User: The target is a competence transcription factor from Bacillus methanolicus, or possibly one domain of it.

Target sequence: MAKEAVHYELNPNTMAVLPIRDEKYASKILETNDVLYSVRTPIQLIKDACLEGGSTYEGRKRAVVYLTGTQNKIPVPVNPQLDMYAFPTESPRSFDCQWIFHNHVKRILPGKHRQGSIIVFSNQSRLHLDISYYALQKQLHRTAYTKFRFSSPVHT

Starting nanobody sequence: DVQLVESGGGSVQAGGSLRLSCAASGRTSGIKEFAWFRQAPGKEREFVVAIIRSTGLPSYADSVKGRFTISVDNAKDTVYLQMNSLKPEDTAVYYCAALVWSEARRRVLKYWGLGTQVTVSS

The predicted pose of the binder on its target:
């Protein structure tokens, strides 16, 4: 039974937002203790969450480019105050782009025969991805770096 | 508040090893993530590695992957950086950093240590 979120807001329990091919729903949302479905696309949910976090999606991306030099598949500080940083698995313009919240990732594994990759979240659930293990490692690195460049210093 | 104190820096020949430590003190229960950055003279501060405290997930810069290993001793609130196969290019001041949840400020704040010098000779 699909658990519908009529007006889903990304929150600290959100682990991943996945595109789906369905007649009604556009997104499958993985939370620490739940799986939810939304009629909004993953990018729409990310953009709305950035606004709730105090900036536009484009403003967040622009700041990350400035601070880190990353040009593609840019990690997004959705709500940096709450440690909500999401990275895309491919171009955000792609229908297949998945969004992963960095703070929920426990480990990553290569896929079978070194094809694709697997995320293991802190709740022990697994997500299989088409992107390579190397590309996933790079996204984790970029996101970790972004967090440290973007986070507020204690002395201000 | 959290204080970060690095140690273990020094001089070694190329190919050598060093182990850096960063001891955290104060309100350490809020620490979510540790990182090491480095800064060579006249250059920008460069990301080296980070580790999520709760999951143990490390993320290495390409320039150190395979040579450096980060670890955390949660009982001692201490993060370590094992640096092997050191190159002259690794010469820098190494800074420990932490991302810490502040109950008072209701946000994540970034703390820095004072740094420890690593010098790698040809």
């Amino acid at each position: 039974m699909a658990k519908e979120a009529v007006h889903y807001e990304l929150n600290p329990n959100t682990m991943a937002v996945l595109p789906i091919r369905d007649e009604k729903y556009a997104s499958k949302i993985l939370e620490t203790n739940d799986v939810l479905y939304s009629v909004r696309t993953p990018i729409q949910l990310i953009k709305d969450a950035c606004l709730e976090g105090g900036s536009t999606y484009e403003g967040r991306k622009r700041a990350v480019v400035y601070l880190t030099g990353t040009q593609n598949k840019i990690p997004v500080p959705v709500n940096p105050q709450l440690d909500m940083y999401a990275f895309p698995t491919e171009s955000p313009r792609s229908f297949d782009c998945q969004w992963i919240f960095h703070n929920h990732v426990k480990r990553i594994l290569p896929g079978k025969h070194r094809q694709g990759s697997i995320i293991v979240f802190s709740n022990q659930s697994r997500l299989h991805l088409d992107i390579s293990y190397y590309a996933l490692q790079k996204q984790l690195h970029r996101t970790a770096y972004t967090k440290f460049r973007f986070s507020s210093p204690v002395h201000t | 508040d959290v204080q970060l104190v690095e140690s273990g820096g020094g001089s070694v020949q190329a190919g050598g090893s060093l182990r850096l430590s960063c001891a955290a003190s104060g309100r350490t229960s809020g620490i979510k993530e540790f990182a090491w950055f480095r800064q060579a003279p006249g250059k920008e501060r460069e990301f080296v590695v980070a580790i999520i405290r709760s999951t143990g997930l490390p993320s290495y810069a390409d320039s150190v992957k395979g040579r450096f290993t980060i670890s955390v001793d949660n009982a001692k609130d201490t993060v370590y950086l094992q640096m092997n196969s050191l190159k002259p290019e690794d010469t820098a001041v190494y800074y420990c950093a932490a991302l810490v949840w502040s109950e008072a400020r209701r946000r994540v704040l970034k703390y820095w240590g004072l740094g420890t010098q690593v010098t790698v000779s040809s």

Where is the site?

Expert: It spans a helix near the target's C-terminus, the tail beyond it and neighboring loops. All structures and binding outcomes here are computational predictions, not measurements. Numbering is sequential along each chain, not an antibody scheme. Each variant mutates the parent, the best nanobody so far.

User: Val108 in CDR3 rests against target Gln81, and their backbones hydrogen-bond. Is the variant with serine in place of Val108 a worse binder?

Expert: Yes, it is predicted to be far worse. Serine's backbone bonds to target Ser152 instead, and the binder's Trp101 trades target Leu82 for Gln81. Valine's branched, nonpolar side chain may help position this loop.

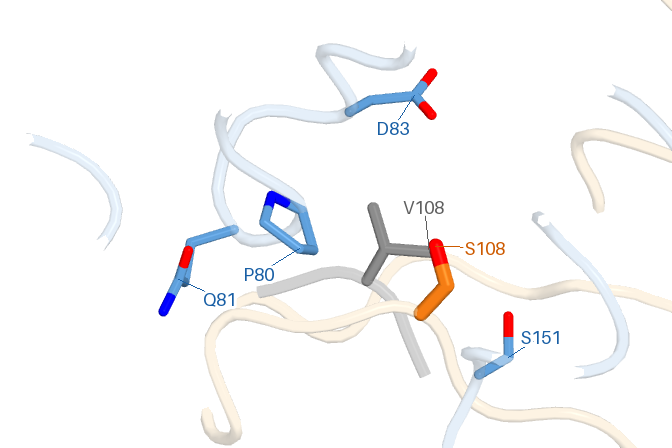
Serine in place of Val108 near target Gln81 and Asp83, with the old side chain gray, the new one orange and target residues blue. Here and below, any dashes link polar atoms that lie close in one sampled model; the text counts only contacts that most of the models share.

User: Ser59 in CDR2 grazes target His102, Leu140, His141 and Ala144. With tryptophan in place of Ser59, is binding stronger or weaker?

Expert: Much weaker, by prediction. No reliable pose emerges, perhaps because the gap cannot hold so large a ring.

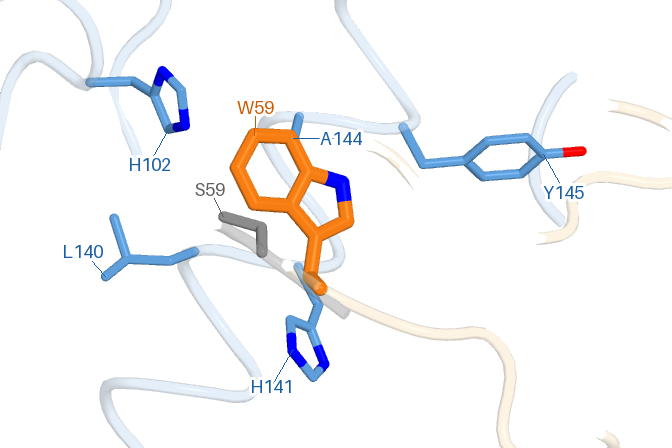
Tryptophan in place of Ser59, with target His102, Leu140, His141 and Ala144.

User: Ala35 in CDR1 touches target Phe148. Does aspartate in place of Ala35 raise, lower or preserve binding?

Expert: It sharply lowers predicted binding, leaving the pose uncertain. Burying a negative charge against an aromatic face is probably costly.

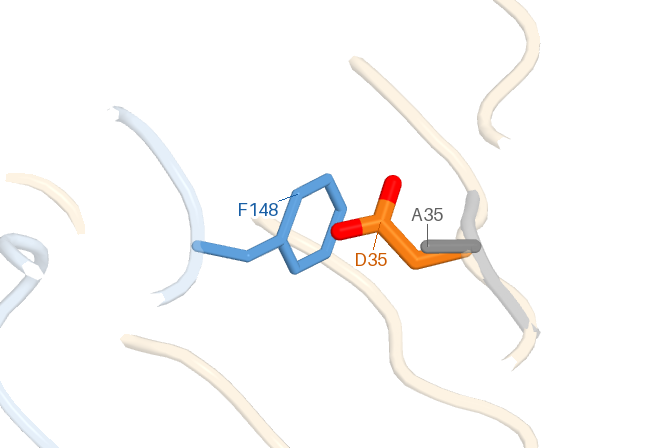
Aspartate in place of Ala35, overlaid on the parent's pose beside target Phe148.

User: Leu109 in CDR3 contacts target Val154. Weaker or stronger: tyrosine in place of Leu109?

Expert: Far weaker in the model, with no dependable placement. The longer, rigid ring may fit poorly where the target's helix meets its tail.

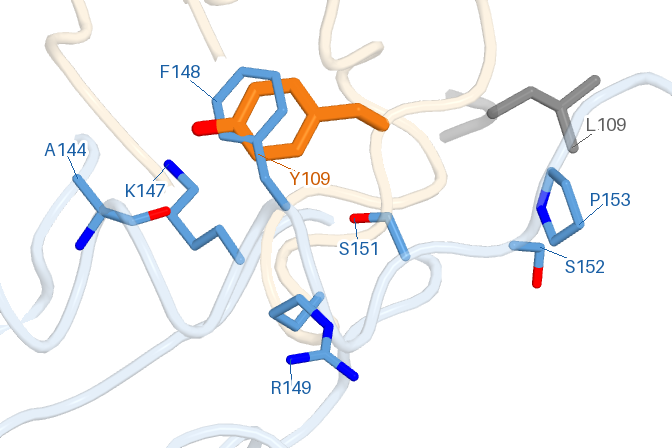
Tyrosine in place of Leu109, overlaid on the parent's pose near target Phe148, Ser151 and Pro153.

User: Glu33 in CDR1 forms a salt bridge with target Lys147 and touches Phe148. I can only budget for improved binding. Does tryptophan in place of Glu33 qualify?

Expert: It doesn't; predicted binding drops steeply. Tryptophan lies against target Ala144, Tyr145 and Phe148, but the salt bridge disappears and the binder's Thr55 leaves target Val105. Nonpolar contact apparently cannot replace the charge pair.

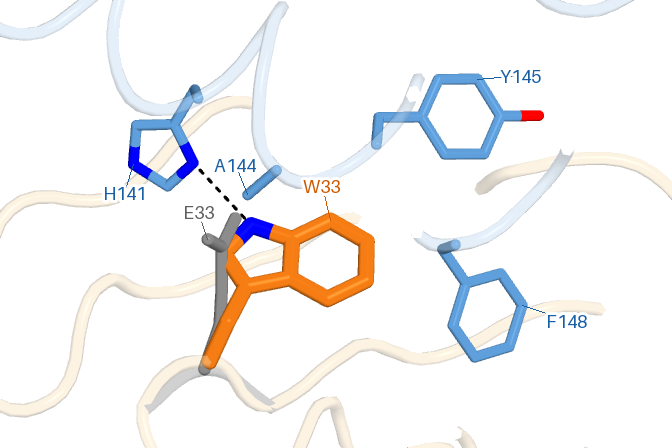
Tryptophan in place of Glu33 near target Ala144, Tyr145 and Phe148, with the parent overlaid on the new pose.

User: Leu57 in CDR2 nestles against target Val105, Lys106 and Leu140. Does the variant with tryptophan in place of Leu57 bind less or more avidly?

Expert: Much less avidly, the model suggests, and it finds no convincing pose. Leucine likely fills this patch already, leaving little room for an indole ring.

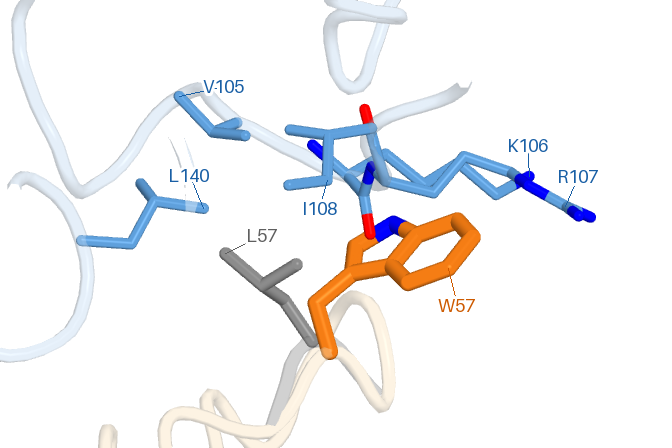
Tryptophan in place of Leu57, overlaid on the parent's pose near target Val105, Lys106 and Leu140.

User: Leu99 in CDR3 lies against target Lys147 and Phe148. Is lysine in place of Leu99 worse for binding?

Expert: Yes, far worse by prediction, with no settled pose. It plausibly spoils a nonpolar contact while bringing positive charge near target Lys147.

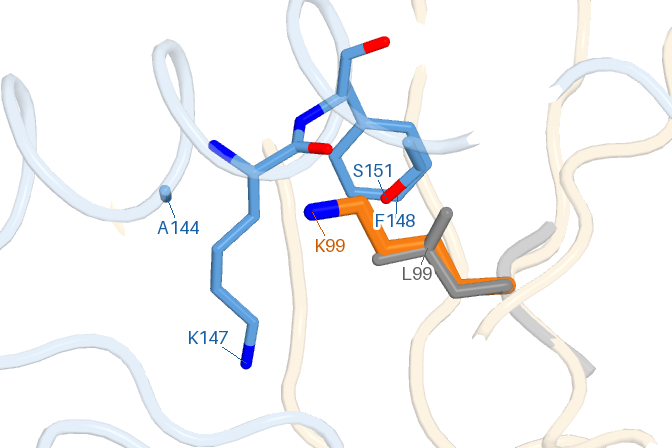
Lysine in place of Leu99, overlaid on the parent's pose near target Lys147 and Phe148.

User: Lys32 in CDR1 touches target Asp83. Would you call a binder with phenylalanine in place of Lys32 stronger or weaker?

Expert: Weaker, as modelled. The ring still reaches target Asp83, but the binder's Thr55 and Arg105 lose their hydrogen bonds to the target. Lysine's charge may suit that acidic neighbor better.

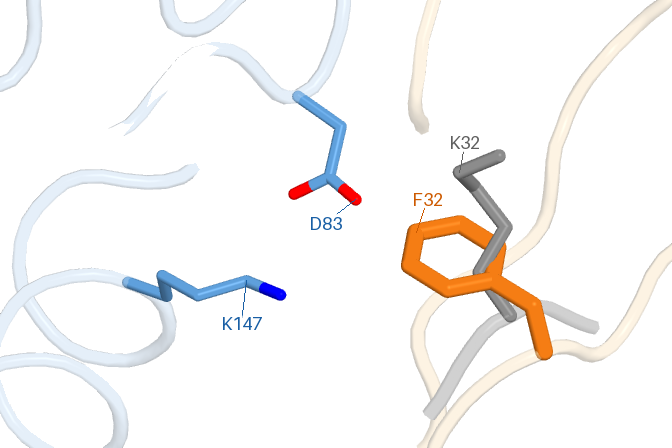
Phenylalanine in place of Lys32, with target Asp83 and Lys147.

User: Back to Leu99, against target Lys147 and Phe148. Indicate whether tyrosine in place of Leu99 raises, lowers or preserves binding.

Expert: It greatly lowers expected binding, and the complex has no reliable arrangement. Since lysine also fares badly, this spot seems to need both leucine's shape and its nonpolar character.

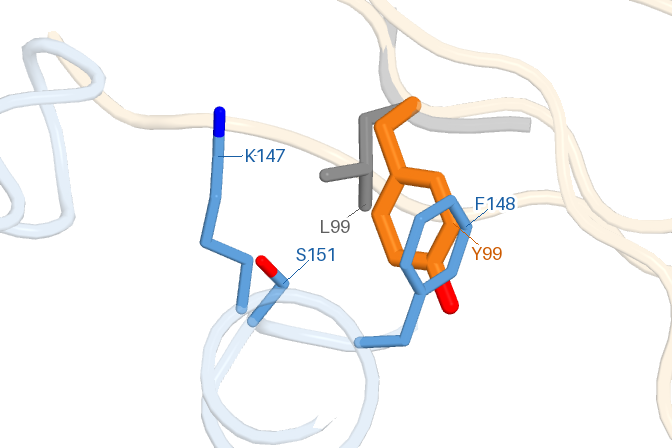
Tyrosine in place of Leu99, overlaid on the parent's pose near target Lys147, Phe148 and Ser151.

User: Weaker or stronger: threonine in place of Lys32, which contacts target Asp83?

Expert: Predicted weaker. Threonine makes no consistent target contact, and the binder's Arg105 loses its bond to the backbone of target Thr156. Both replacements remove a positive charge near target Asp83, a possible shared cause.

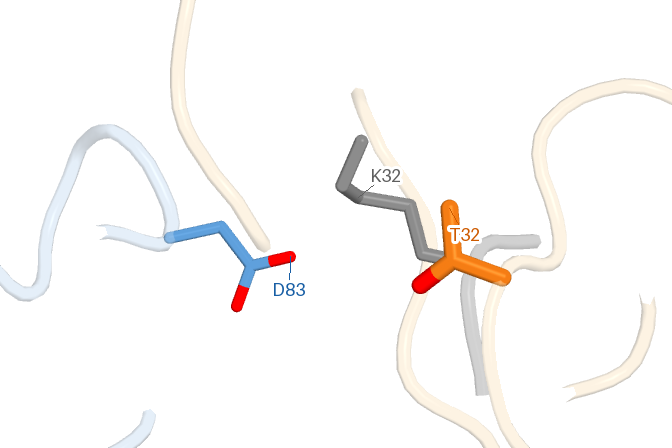
Threonine in place of Lys32, with target Asp83.

User: Arg107 in CDR3 leans on target Gln81. If only improved binding earns a place in my budget, does glycine in place of Arg107 qualify?

Expert: It qualifies; predicted binding goes up, and this becomes the parent. Glycine only brushes target Gln81, while elsewhere the binder's Asp62 gains a salt bridge with target Lys138. Shedding the side chain may let the loop settle more comfortably.

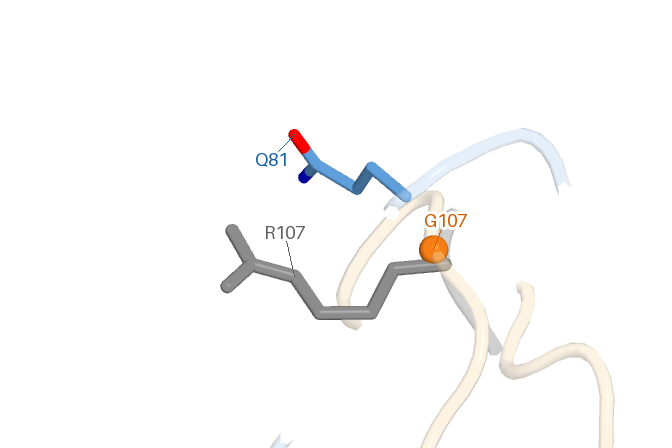
Glycine in place of Arg107, with target Gln81.

User: Thr55 in CDR2 touches target Val105 and Lys106 and hydrogen-bonds to the former's backbone. With serine in place of Thr55, does the nanobody bind less or more avidly?

Expert: About equally avidly in the prediction, so threonine stays. Serine keeps only the contact with target Lys106, while the binder's Lys32 gains a salt bridge with target Asp83. The changes may offset each other.

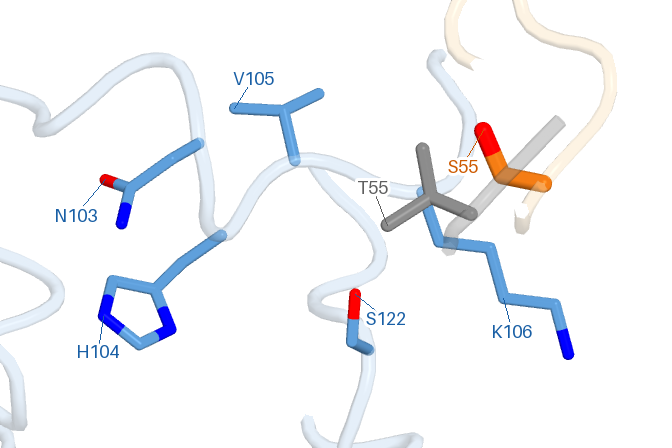
Serine in place of Thr55, with target Val105 and Lys106.

User: In the Gly107 parent, Leu99 still meets target Lys147 and Phe148. Is tyrosine in place of Leu99 worse here?

Expert: Yes, predicted binding is again far worse, without a trustworthy pose. Glycine nearby in the loop apparently makes no room for the ring.

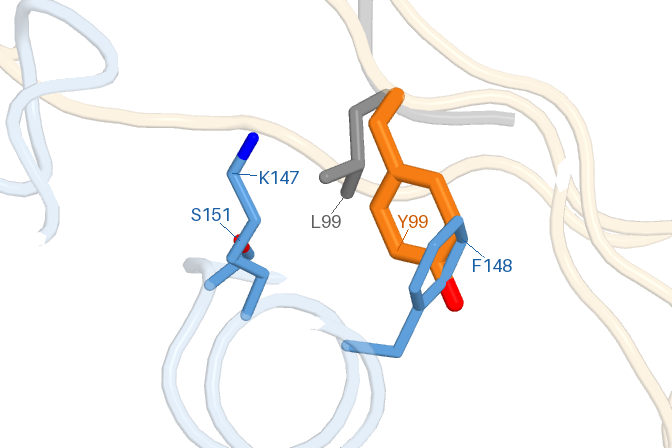
Tyrosine in place of Leu99, overlaid on the Gly107 parent's pose near target Lys147 and Phe148.

User: Tyr111 in CDR3 rests on target Val154. Would tryptophan in place of Tyr111 give a stronger or weaker binder?

Expert: Neither; the prediction is comparable to before, and tyrosine stays. Tryptophan also touches target Val154, suggesting either aromatic ring serves.

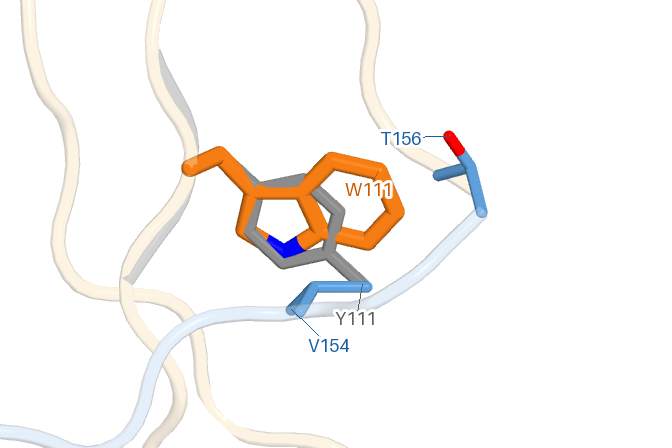
Tryptophan in place of Tyr111, with target Val154 and Thr156.

User: Phe34 in CDR1 has only marginal contact with target Phe148. Does tryptophan in place of Phe34 raise, lower or preserve binding?

Expert: It roughly preserves predicted binding, so the parent is unchanged. Tryptophan's contact is just as faint, probably because this side chain faces into the nanobody.

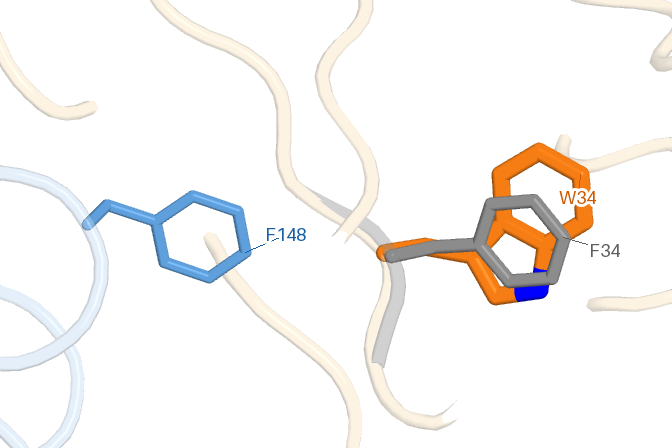
Tryptophan in place of Phe34, with target Phe148.

User: Gly107 just skims target Gln81. Weaker or stronger: histidine in place of Gly107?

Expert: Much weaker, according to the model. Histidine restores contact with target Gln81, but the binder's Asp62 loses its salt bridge with target Lys138. With arginine also trailing glycine, the loop seems to prefer minimal bulk or glycine's backbone freedom.

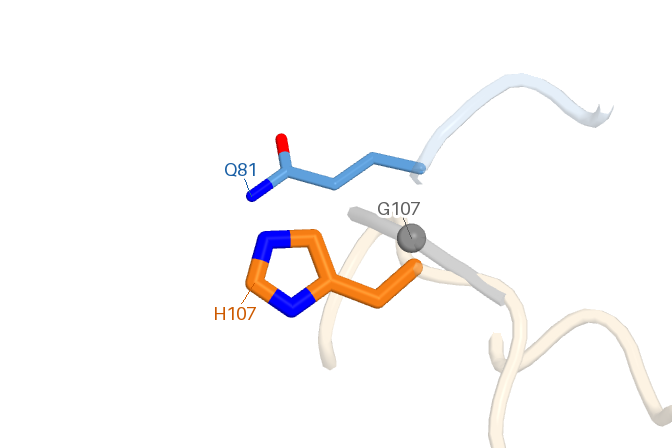
Histidine in place of Gly107, with target Gln81.

User: Glu33 pairs with target Lys147 and touches Phe148. On a budget reserved for improved binding, does aspartate in place of Glu33 qualify?

Expert: It qualifies; computed binding rises, and the mutation is kept. Aspartate retains both contacts, and the binder's Ala50 now reaches target Phe148. The shorter acid may allow a closer fit, outweighing the like charge of target Asp83 nearby.

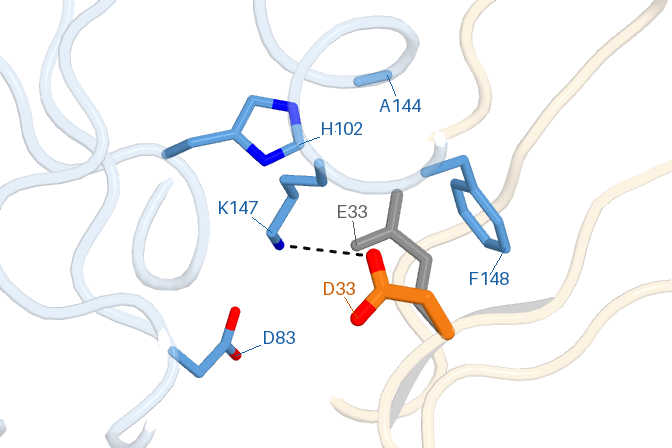
Aspartate in place of Glu33, with target Asp83, Lys147 and Phe148.

User: Which design comes out best overall?

Expert: The one with glycine in place of Arg107 and aspartate in place of Glu33. It is predicted to bind far better than the starting nanobody, with a confidently modelled interface.

Final sequence: DVQLVESGGGSVQAGGSLRLSCAASGRTSGIKDFAWFRQAPGKEREFVVAIIRSTGLPSYADSVKGRFTISVDNAKDTVYLQMNSLKPEDTAVYYCAALVWSEARRGVLKYWGLGTQVTVSS

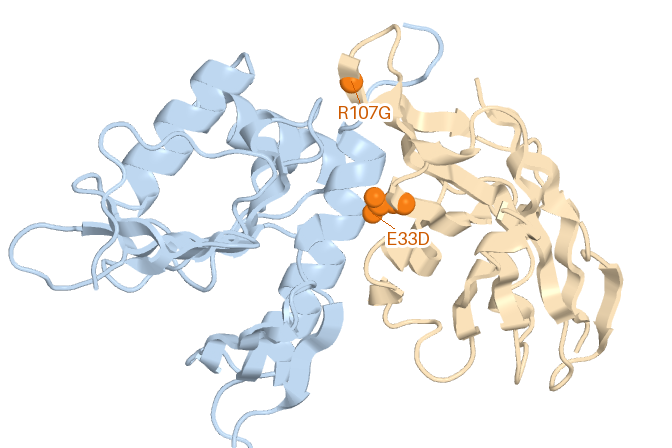
The final complex, with the target pale blue, the binder pale orange and the positions mutated from the start shown as orange spheres.

User: What does this target want from a binder?

Expert: The predictions favor a snug nonpolar surface around target Phe148, supplied by the binder's Ala35, Phe37, Ala50, Ala97 and Leu99. Framework residues Phe37 and Phe47 cover target Tyr145. On either flank, the binder's Leu57 meets target Val105 and Leu140, while Leu109 and an aromatic residue at 111 meet target Val154.

They also favor an acid at binder position 33, preferably aspartate, facing target Lys147, and lysine at 32 near target Asp83. In CDR3 they prefer glycine at 107 and valine at 108, whose backbone bonds to target Gln81, while the binder's Lys110 bonds to the backbone of the target's tail.

The modelled results argue against charges at binder positions 35 and 99, and against large rings at 33, 57, 59, 99, 107 and 109.